Target, a bacterial Rieske domain-containing protein: MAERPVLVGLIPQAVVIDPGDQVSWISDAGNLRVEFDVNRCPFSSNVFQAPTGMRLLSGPPRPGSKAATYKYRLWLNDQLVGQGEVILREK

Starting binder, an 87-residue helical minibinder: SSRKEILQERIEIAYSELFRAIERRKNETDPKKIARISRRIRRLARRLEGRSKAVFAYYKKNPDPKLKLFAKFGRKVLKDAREVLAQ

Computed backbone of the complex, before any changes:
Amino acid sequence: MAERPVLVGLIPQAVVIDPGDQVSWISDAGNLRVEFDVNRCPFSSNVFQAPTGMRLLSGPPRPGSKAATYKYRLWLNDQLVGQGEVILREK
Amino acid sequence: SSRKEILQERIEIAYSELFRAIERRKNETDPKKIARISRRIRRLARRLEGRSKAVFAYYKKNPDPKLKLFAKFGRKVLKDAREVLAQ
């Protein structure tokens, strides 16, 4: 299982993953919350949170998740600060 | 990897798993699945509590001012785990 890191900042990020990979998010600036639309999320949960300085781990996509771009919203210290994309490739 | 890095990684894994399970439960409607996820949540919270205590044991033996942020991190994690267990 490969980890694909996202360093949280003001610039929108896109991260590419294969099936079996996972995403990590981290910020030293505050607590994180990442939210995908429940109907367009490849992971077992569509909401992720962690305190400041902790890597936030998505887990791998569910088996059979569609290869697509999945957008998420990003909160830092409970304020909406941006969005990003997870690009799931086909096997 | 150092002992600190290993402890931190284990906490990060357990914390992420715990909160993913909590979010999954919120979206579940089948009582049997809710009960199963609830048991997993308690198991993960106990694991997280234990790993947080290991951090404190580490810092008791290695009191280094540079590790204050890591100790604060451990206290937050322990608090969150205990709040889950109190439910």
């Amino acid at each position: 299982m490969a980890e694909r890191p996202v360093l949280v900042g003001l610039i929108p990020q896109a991260v590419v993953i294969d099936p079996g990979d996972q995403v990590s998010w981290i910020s030293d600036a505050g607590n994180l919350r990442v939210e995908f639309d429940v109907n367009r999320c490849p992971f077992s949960s569509n909401v992720f949170q962690a305190p400041t300085g902790m890597r936030l781990l998505s887990g791998p996509p569910r088996p059979g998740s569609k290869a697509a771009t999945y957008k998420y919203r990003l909160w830092l210290n409970d304020q909406l600060v941006g969005q990003g994309e997870v690009i799931l490739r086909e096997k | 990897s150092s002992r600190k890095e290993i402890l931190q990684e284990r906490i990060e894994i357990a914390y992420s798993e715990l909160f993913r399970a909590i979010e999954r439960r919120k979206n579940e409607t089948d009582p049997k699945k809710i009960a199963r996820i609830s048991r997993r949540i308690r198991r993960l919270a106990r694991r997280l509590e234990g790993r947080s205590k290991a951090v404190f044991a580490y810092y008791k033996k290695n009191p280094d001012p540079k590790l204050k942020l890591f100790a604060k991190f451990g206290r937050k994690v322990l608090k969150d785990a205990r709040e889950v267990l109190a439910q």

The site centres on a target strand, V47 to A50, and its flanking loops, S44 to N46 and P51 to G59. Binder helix 1 lies across this mix of nonpolar side chains, exposed backbone and the charged target R55. All structures and outcomes here are computed predictions, not assay measurements. Each variant is built on the parent sequence, meaning the best design so far, and residues are the binder's unless labelled as the target's.

F19S/R24Y is predicted to render the binder less potent at binding the target. In helix 1, F19 rests on target Q49 and R24 on target S44, but the variant has no reliable docking position. Losing the phenyl ring may be the cost, though the two substitutions can't be separated.

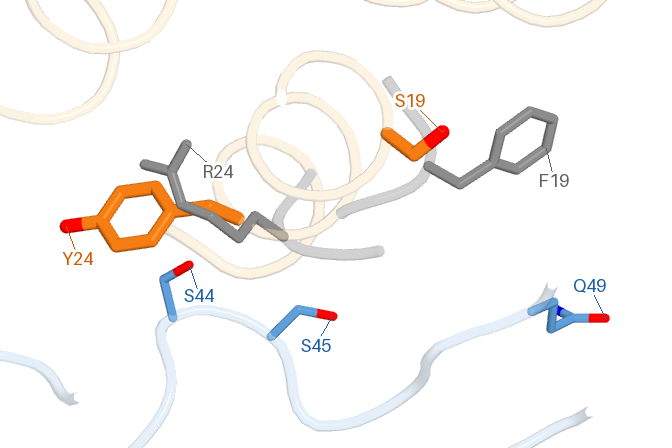
F19S/R24Y near target S44, S45 and Q49, with old side chains gray, new ones orange and target residues blue. Only one of the repeated predictions is pictured each time, with dashes for its possible hydrogen bonds; a bond that most other predictions lack is treated as absent in the text.

The forecast for E12K: a setback. E12, on helix 1, lies against target M54 and R55, forming a salt bridge with that arginine and a hydrogen bond to its backbone. Lysine would put like charges together, which may be why the model can't place this variant with confidence.

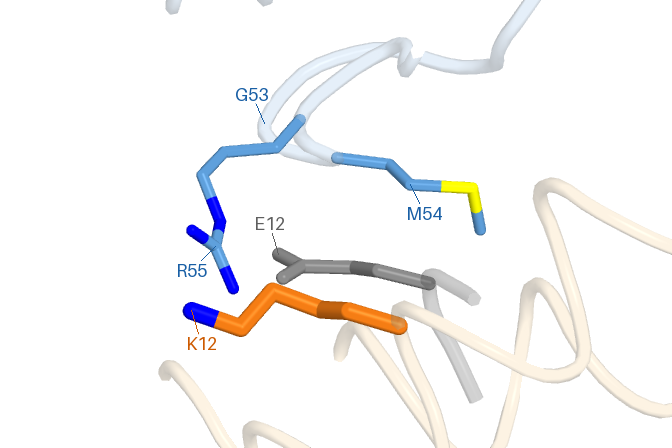
E12K laid onto the earlier design's pose, beside target G53, M54 and R55.

The F19A/R20S/F73V variant is expected to bind more weakly than the parent sequence. R20, on helix 1, touches target S45, F48 and S58 and hydrogen-bonds to the backbone of target L57, while F73, on helix 3, has no consistent contact. No clear binding mode remains, plausibly because shortening F19 and R20 strips surface from the middle of the interface.

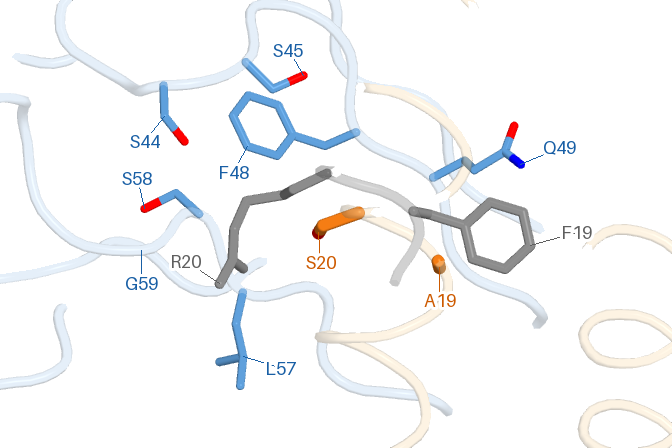
F19A and R20S laid onto the earlier design's pose, with target S45, F48, Q49, L57 and S58.

With Y15M, recognition of the target is expected to deteriorate. The tyrosine on helix 1 sits against target A50, P51 and M54, whereas the methionine variant docks only uncertainly. A flexible chain is probably a poor replacement for a flat ring on this nonpolar patch.

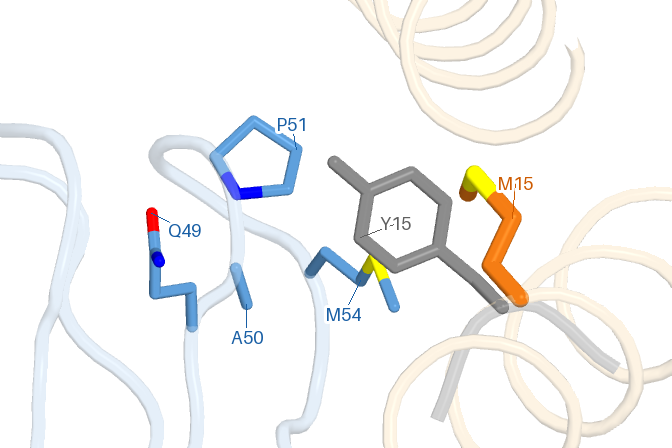
Y15M with target Q49, A50, P51 and M54.

L69R is predicted to be beneficial for binding, relative to the parent sequence. The leucine on helix 3 makes no lasting contact, but arginine hydrogen-bonds to the backbone of target T52. Its length and donor groups seem to give helix 3 a hold on that loop. L69R is carried forward.

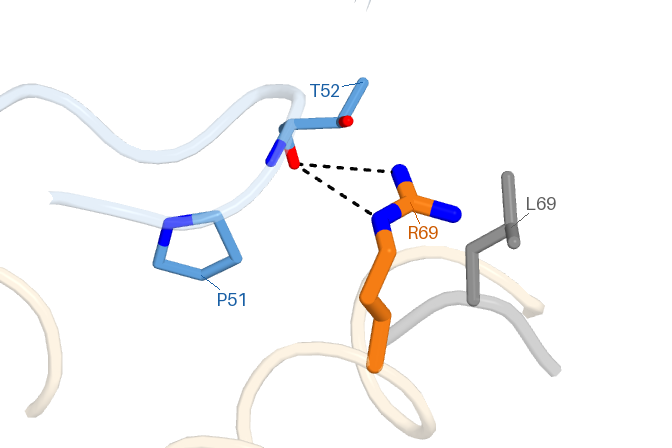
L69R near target P51 and T52, with the old binder laid onto the new pose.

R69Q/F73V renders the binder less potent in the model. The shorter glutamine loses the bond to target T52 and only grazes the loop. Valine keeps the contact with target P51 that F73 makes in the parent sequence, but Y15 slips off target A50. The missing hydrogen bond is a reasonable suspect, though it isn't tested alone.

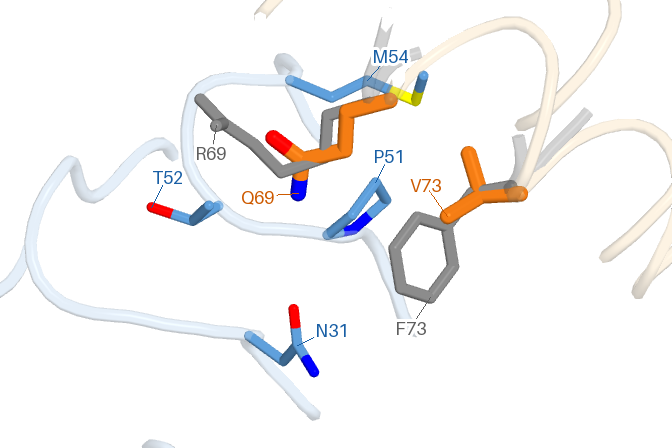
R69Q/F73V with target N31, P51, T52 and M54.

The computed verdict on N27L/S52V: an improvement. N27, on helix 1, only brushes target N46, whereas leucine meets target V38 in a natural nonpolar pairing. Position 52, on helix 2, has no regular target contact before or after, though an indirect effect is possible. Meanwhile R69 gains contact with target P51 and R20 leaves target S45. Both substitutions are kept.

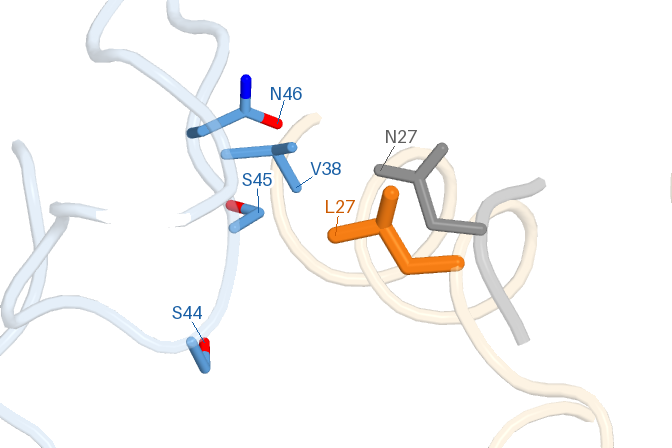
N27L with target V38, S44, S45 and N46.

The R69M/F70Q variant is predicted to bind far more weakly than the parent sequence. Methionine can't reproduce the hydrogen bond from R69 to target T52, and glutamine replaces a ring that covers target G53 and M54. With these neighbouring helix 3 contacts altered together, no dependable complex emerges.

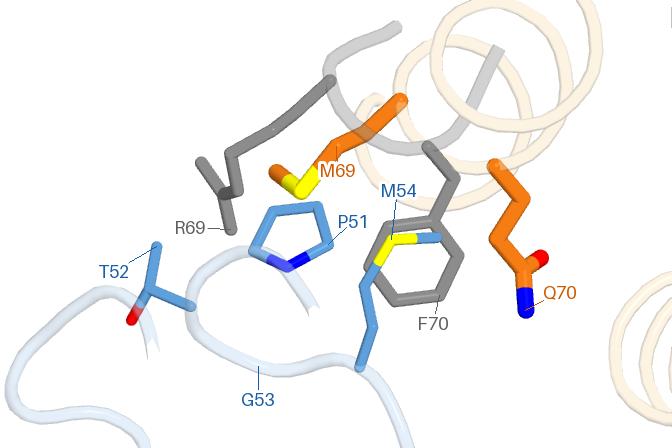
R69M/F70Q with target P51, T52, G53 and M54.

Make R24E, and predicted recognition of the target improves. Both arginine and glutamate lie against target S44, so the contacts don't explain why reversing the charge helps. R24E joins the parent sequence.

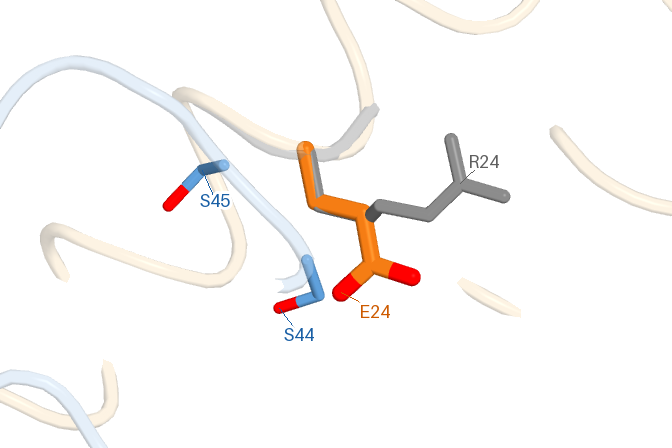
R24E beside target S44 and S45.

F70V is modelled as very detrimental to binding. Valine still reaches target M54 but gives up target G53, and R69 loses its packing against target P51. New contacts appear, from Y15 to the backbone of target R55, K66 to target M54 and F73 to target A50, yet they don't compensate. Glycine leaves the loop backbone exposed, and a broad ring probably covers it better than a short, branched side chain.

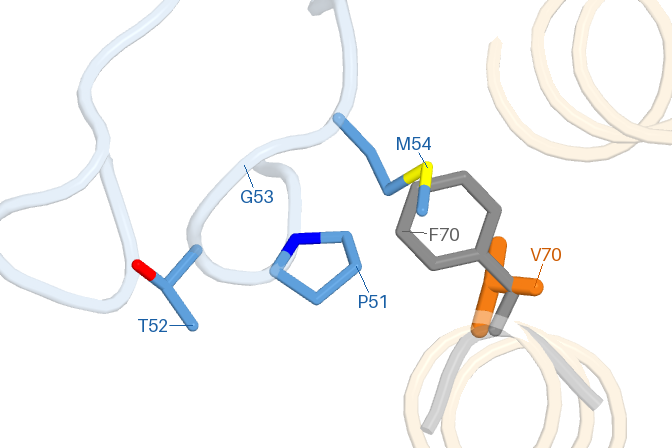
F70V with target P51, T52, G53 and M54.

S16N/F73A/D80E is predicted to make the binder more potent. On helix 1, S16 already touches target L57 and bonds to its backbone. Asparagine keeps both interactions and adds a backbone hydrogen bond at target R55 and packing against target L56. An amide can both donate and accept, which suits exposed backbone. Y15 also gains a bond to the backbone of target Q49.

On helix 3, A73 still touches target P51, and position 80 makes no stable contact either way. N16 looks like the main contributor, but no variant isolates it. All three are carried forward.

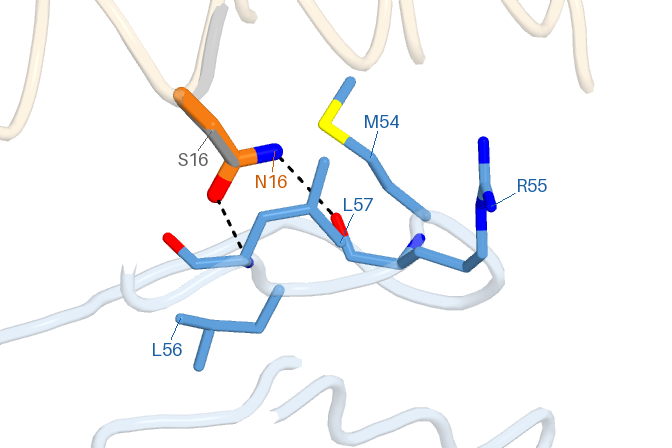
S16N with target M54, R55, L56 and L57.

The forecast for Y15S/E24N/K66L: a major setback. In the parent sequence Y15 engages target Q49, A50, P51 and M54, while E24 touches target S44 and K66, on helix 3, touches target G53. The variant has no convincing placement. Removing the tyrosine ring is the likeliest cause, although the other substitutions may contribute.

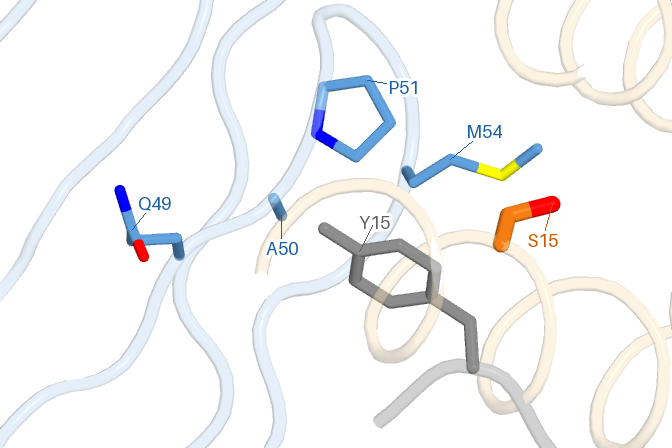
Y15S with target Q49, A50, P51 and M54.

The N16M/E23N/R69N variant is predicted to show weaker binding than the parent sequence. Methionine fits against target F48, L56 and L57 but forfeits the backbone bonds of N16. N69 loses the bond to target T52, and Y15 comes away from target P51.

There are gains too: N23 hydrogen-bonds to target S45 and N46, where E23 hardly touches the target, and R20 regains target S45. These apparently count for less than the lost backbone bonds.

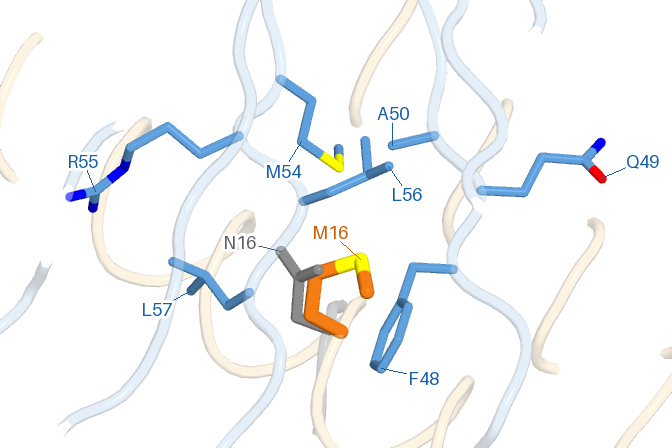
N16M with target F48, R55, L56 and L57.

With E9L/N16T/F19P, recognition is expected to deteriorate sharply. E9 only skims target R55, but N16 bonds to the target backbone and F19 now spans target V47, F48 and Q49. Threonine lacks the amide, and proline both removes the ring and tends to disrupt a helix. Either could explain why the docking becomes uncertain.

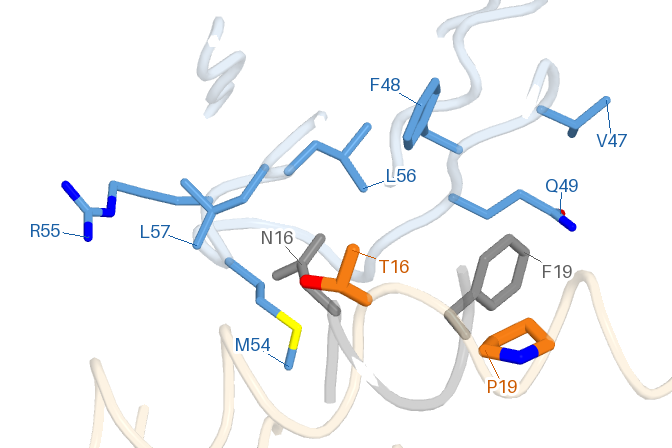
N16T and F19P with target V47, F48, Q49, R55 and L57.

Y15T is predicted to be highly detrimental, relative to the parent sequence. The model finds no trustworthy arrangement, and here a single substitution is responsible. Threonine has a hydroxyl, but it is probably too short to reach the backbone of target Q49 or cover target A50, P51 and M54.

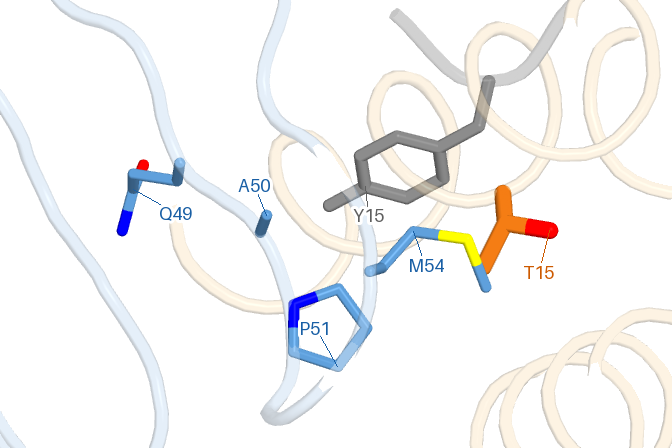
Y15T with target Q49, A50, P51 and M54.

Y15F/N16E/R20E renders the binder far less potent in the model. The original side chains all hydrogen-bond to backbone: Y15 at target Q49, N16 at target R55 and L57, and R20 at target L57. Neither phenylalanine nor a charged glutamate has a side-chain donor, which may be why no well-defined complex results. The blame can't be divided among the three.

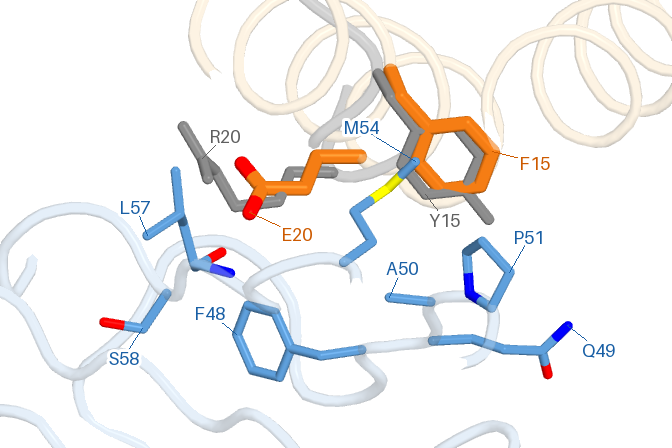
Y15F and R20E with target F48, Q49, P51, L57 and S58.

The computed verdict on I13G/Y15W/F19L: a setback. Tryptophan covers the tyrosine's patch but lacks its hydrogen bond, and leucine touches only Q49 of the target strand. Glycine loses a marginal contact with target L57 and may also loosen helix 1. Any of these could contribute.

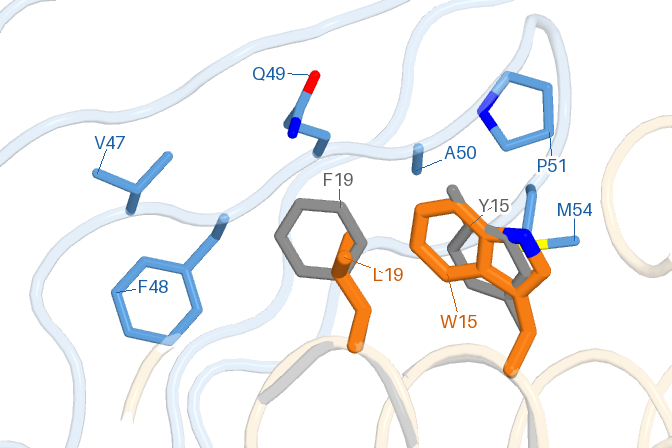
Y15W and F19L with target V47, F48, Q49, A50, P51 and M54.

The E9Q variant is expected to bind on par with the parent sequence. Either side chain makes only glancing contact with target R55, so the charge at this spot on helix 1 seems to matter little. E9 stays.

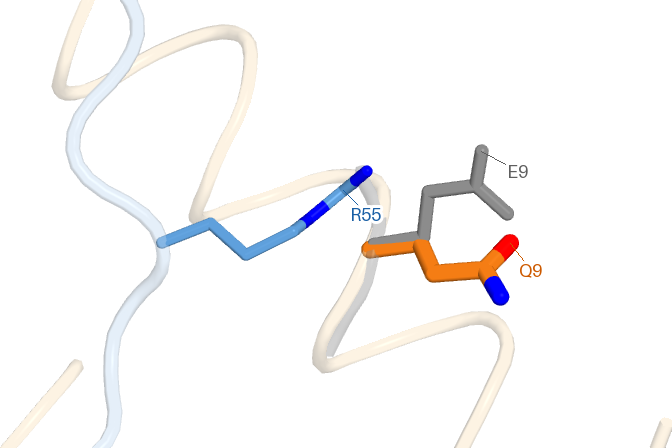
E9Q beside target R55.

The best design overall carries S16N/R24E/N27L/S52V/L69R/F73A/D80E. It is predicted to bind far better than the starting binder, and its interface is modelled with confidence.

Final sequence: SSRKEILQERIEIAYNELFRAIEERKLETDPKKIARISRRIRRLARRLEGRVKAVFAYYKKNPDPKLKRFAKAGRKVLKEAREVLAQ

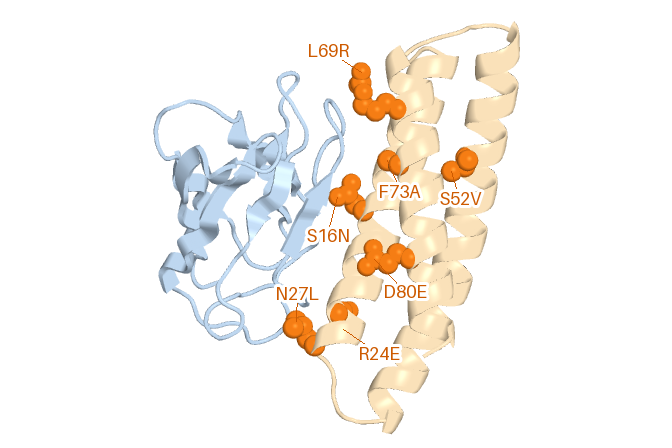
The final complex, with the target pale blue, the binder pale orange and side chains that differ from the start as orange spheres.

For this target, the predictions favor a binder that hydrogen-bonds to exposed backbone and lays aromatic rings on the surface alongside. On helix 1, that means glutamate at 12 for target R55, tyrosine at 15 for target Q49 to P51 and M54, asparagine at 16 for the backbone of target R55 and L57, phenylalanine at 19 for the strand, and arginine at 20 for the backbone of target L57. Glutamate at 24 and leucine at 27 extend the interface over target S44 and V38. On helix 3, the predictions favor arginine at 69 for the backbone of target T52 and phenylalanine at 70 over target G53 and M54, while alanine suffices at 73.

The preferences at 12, 15, 24, 69 and 70 rest on single substitutions, and the others are inferred from combined ones. The predictions argue against a positive charge at 12, smaller side chains in place of the rings at 15, 19 and 70, loss of the donors at 16, 20 and 69, and probably proline or glycine within helix 1.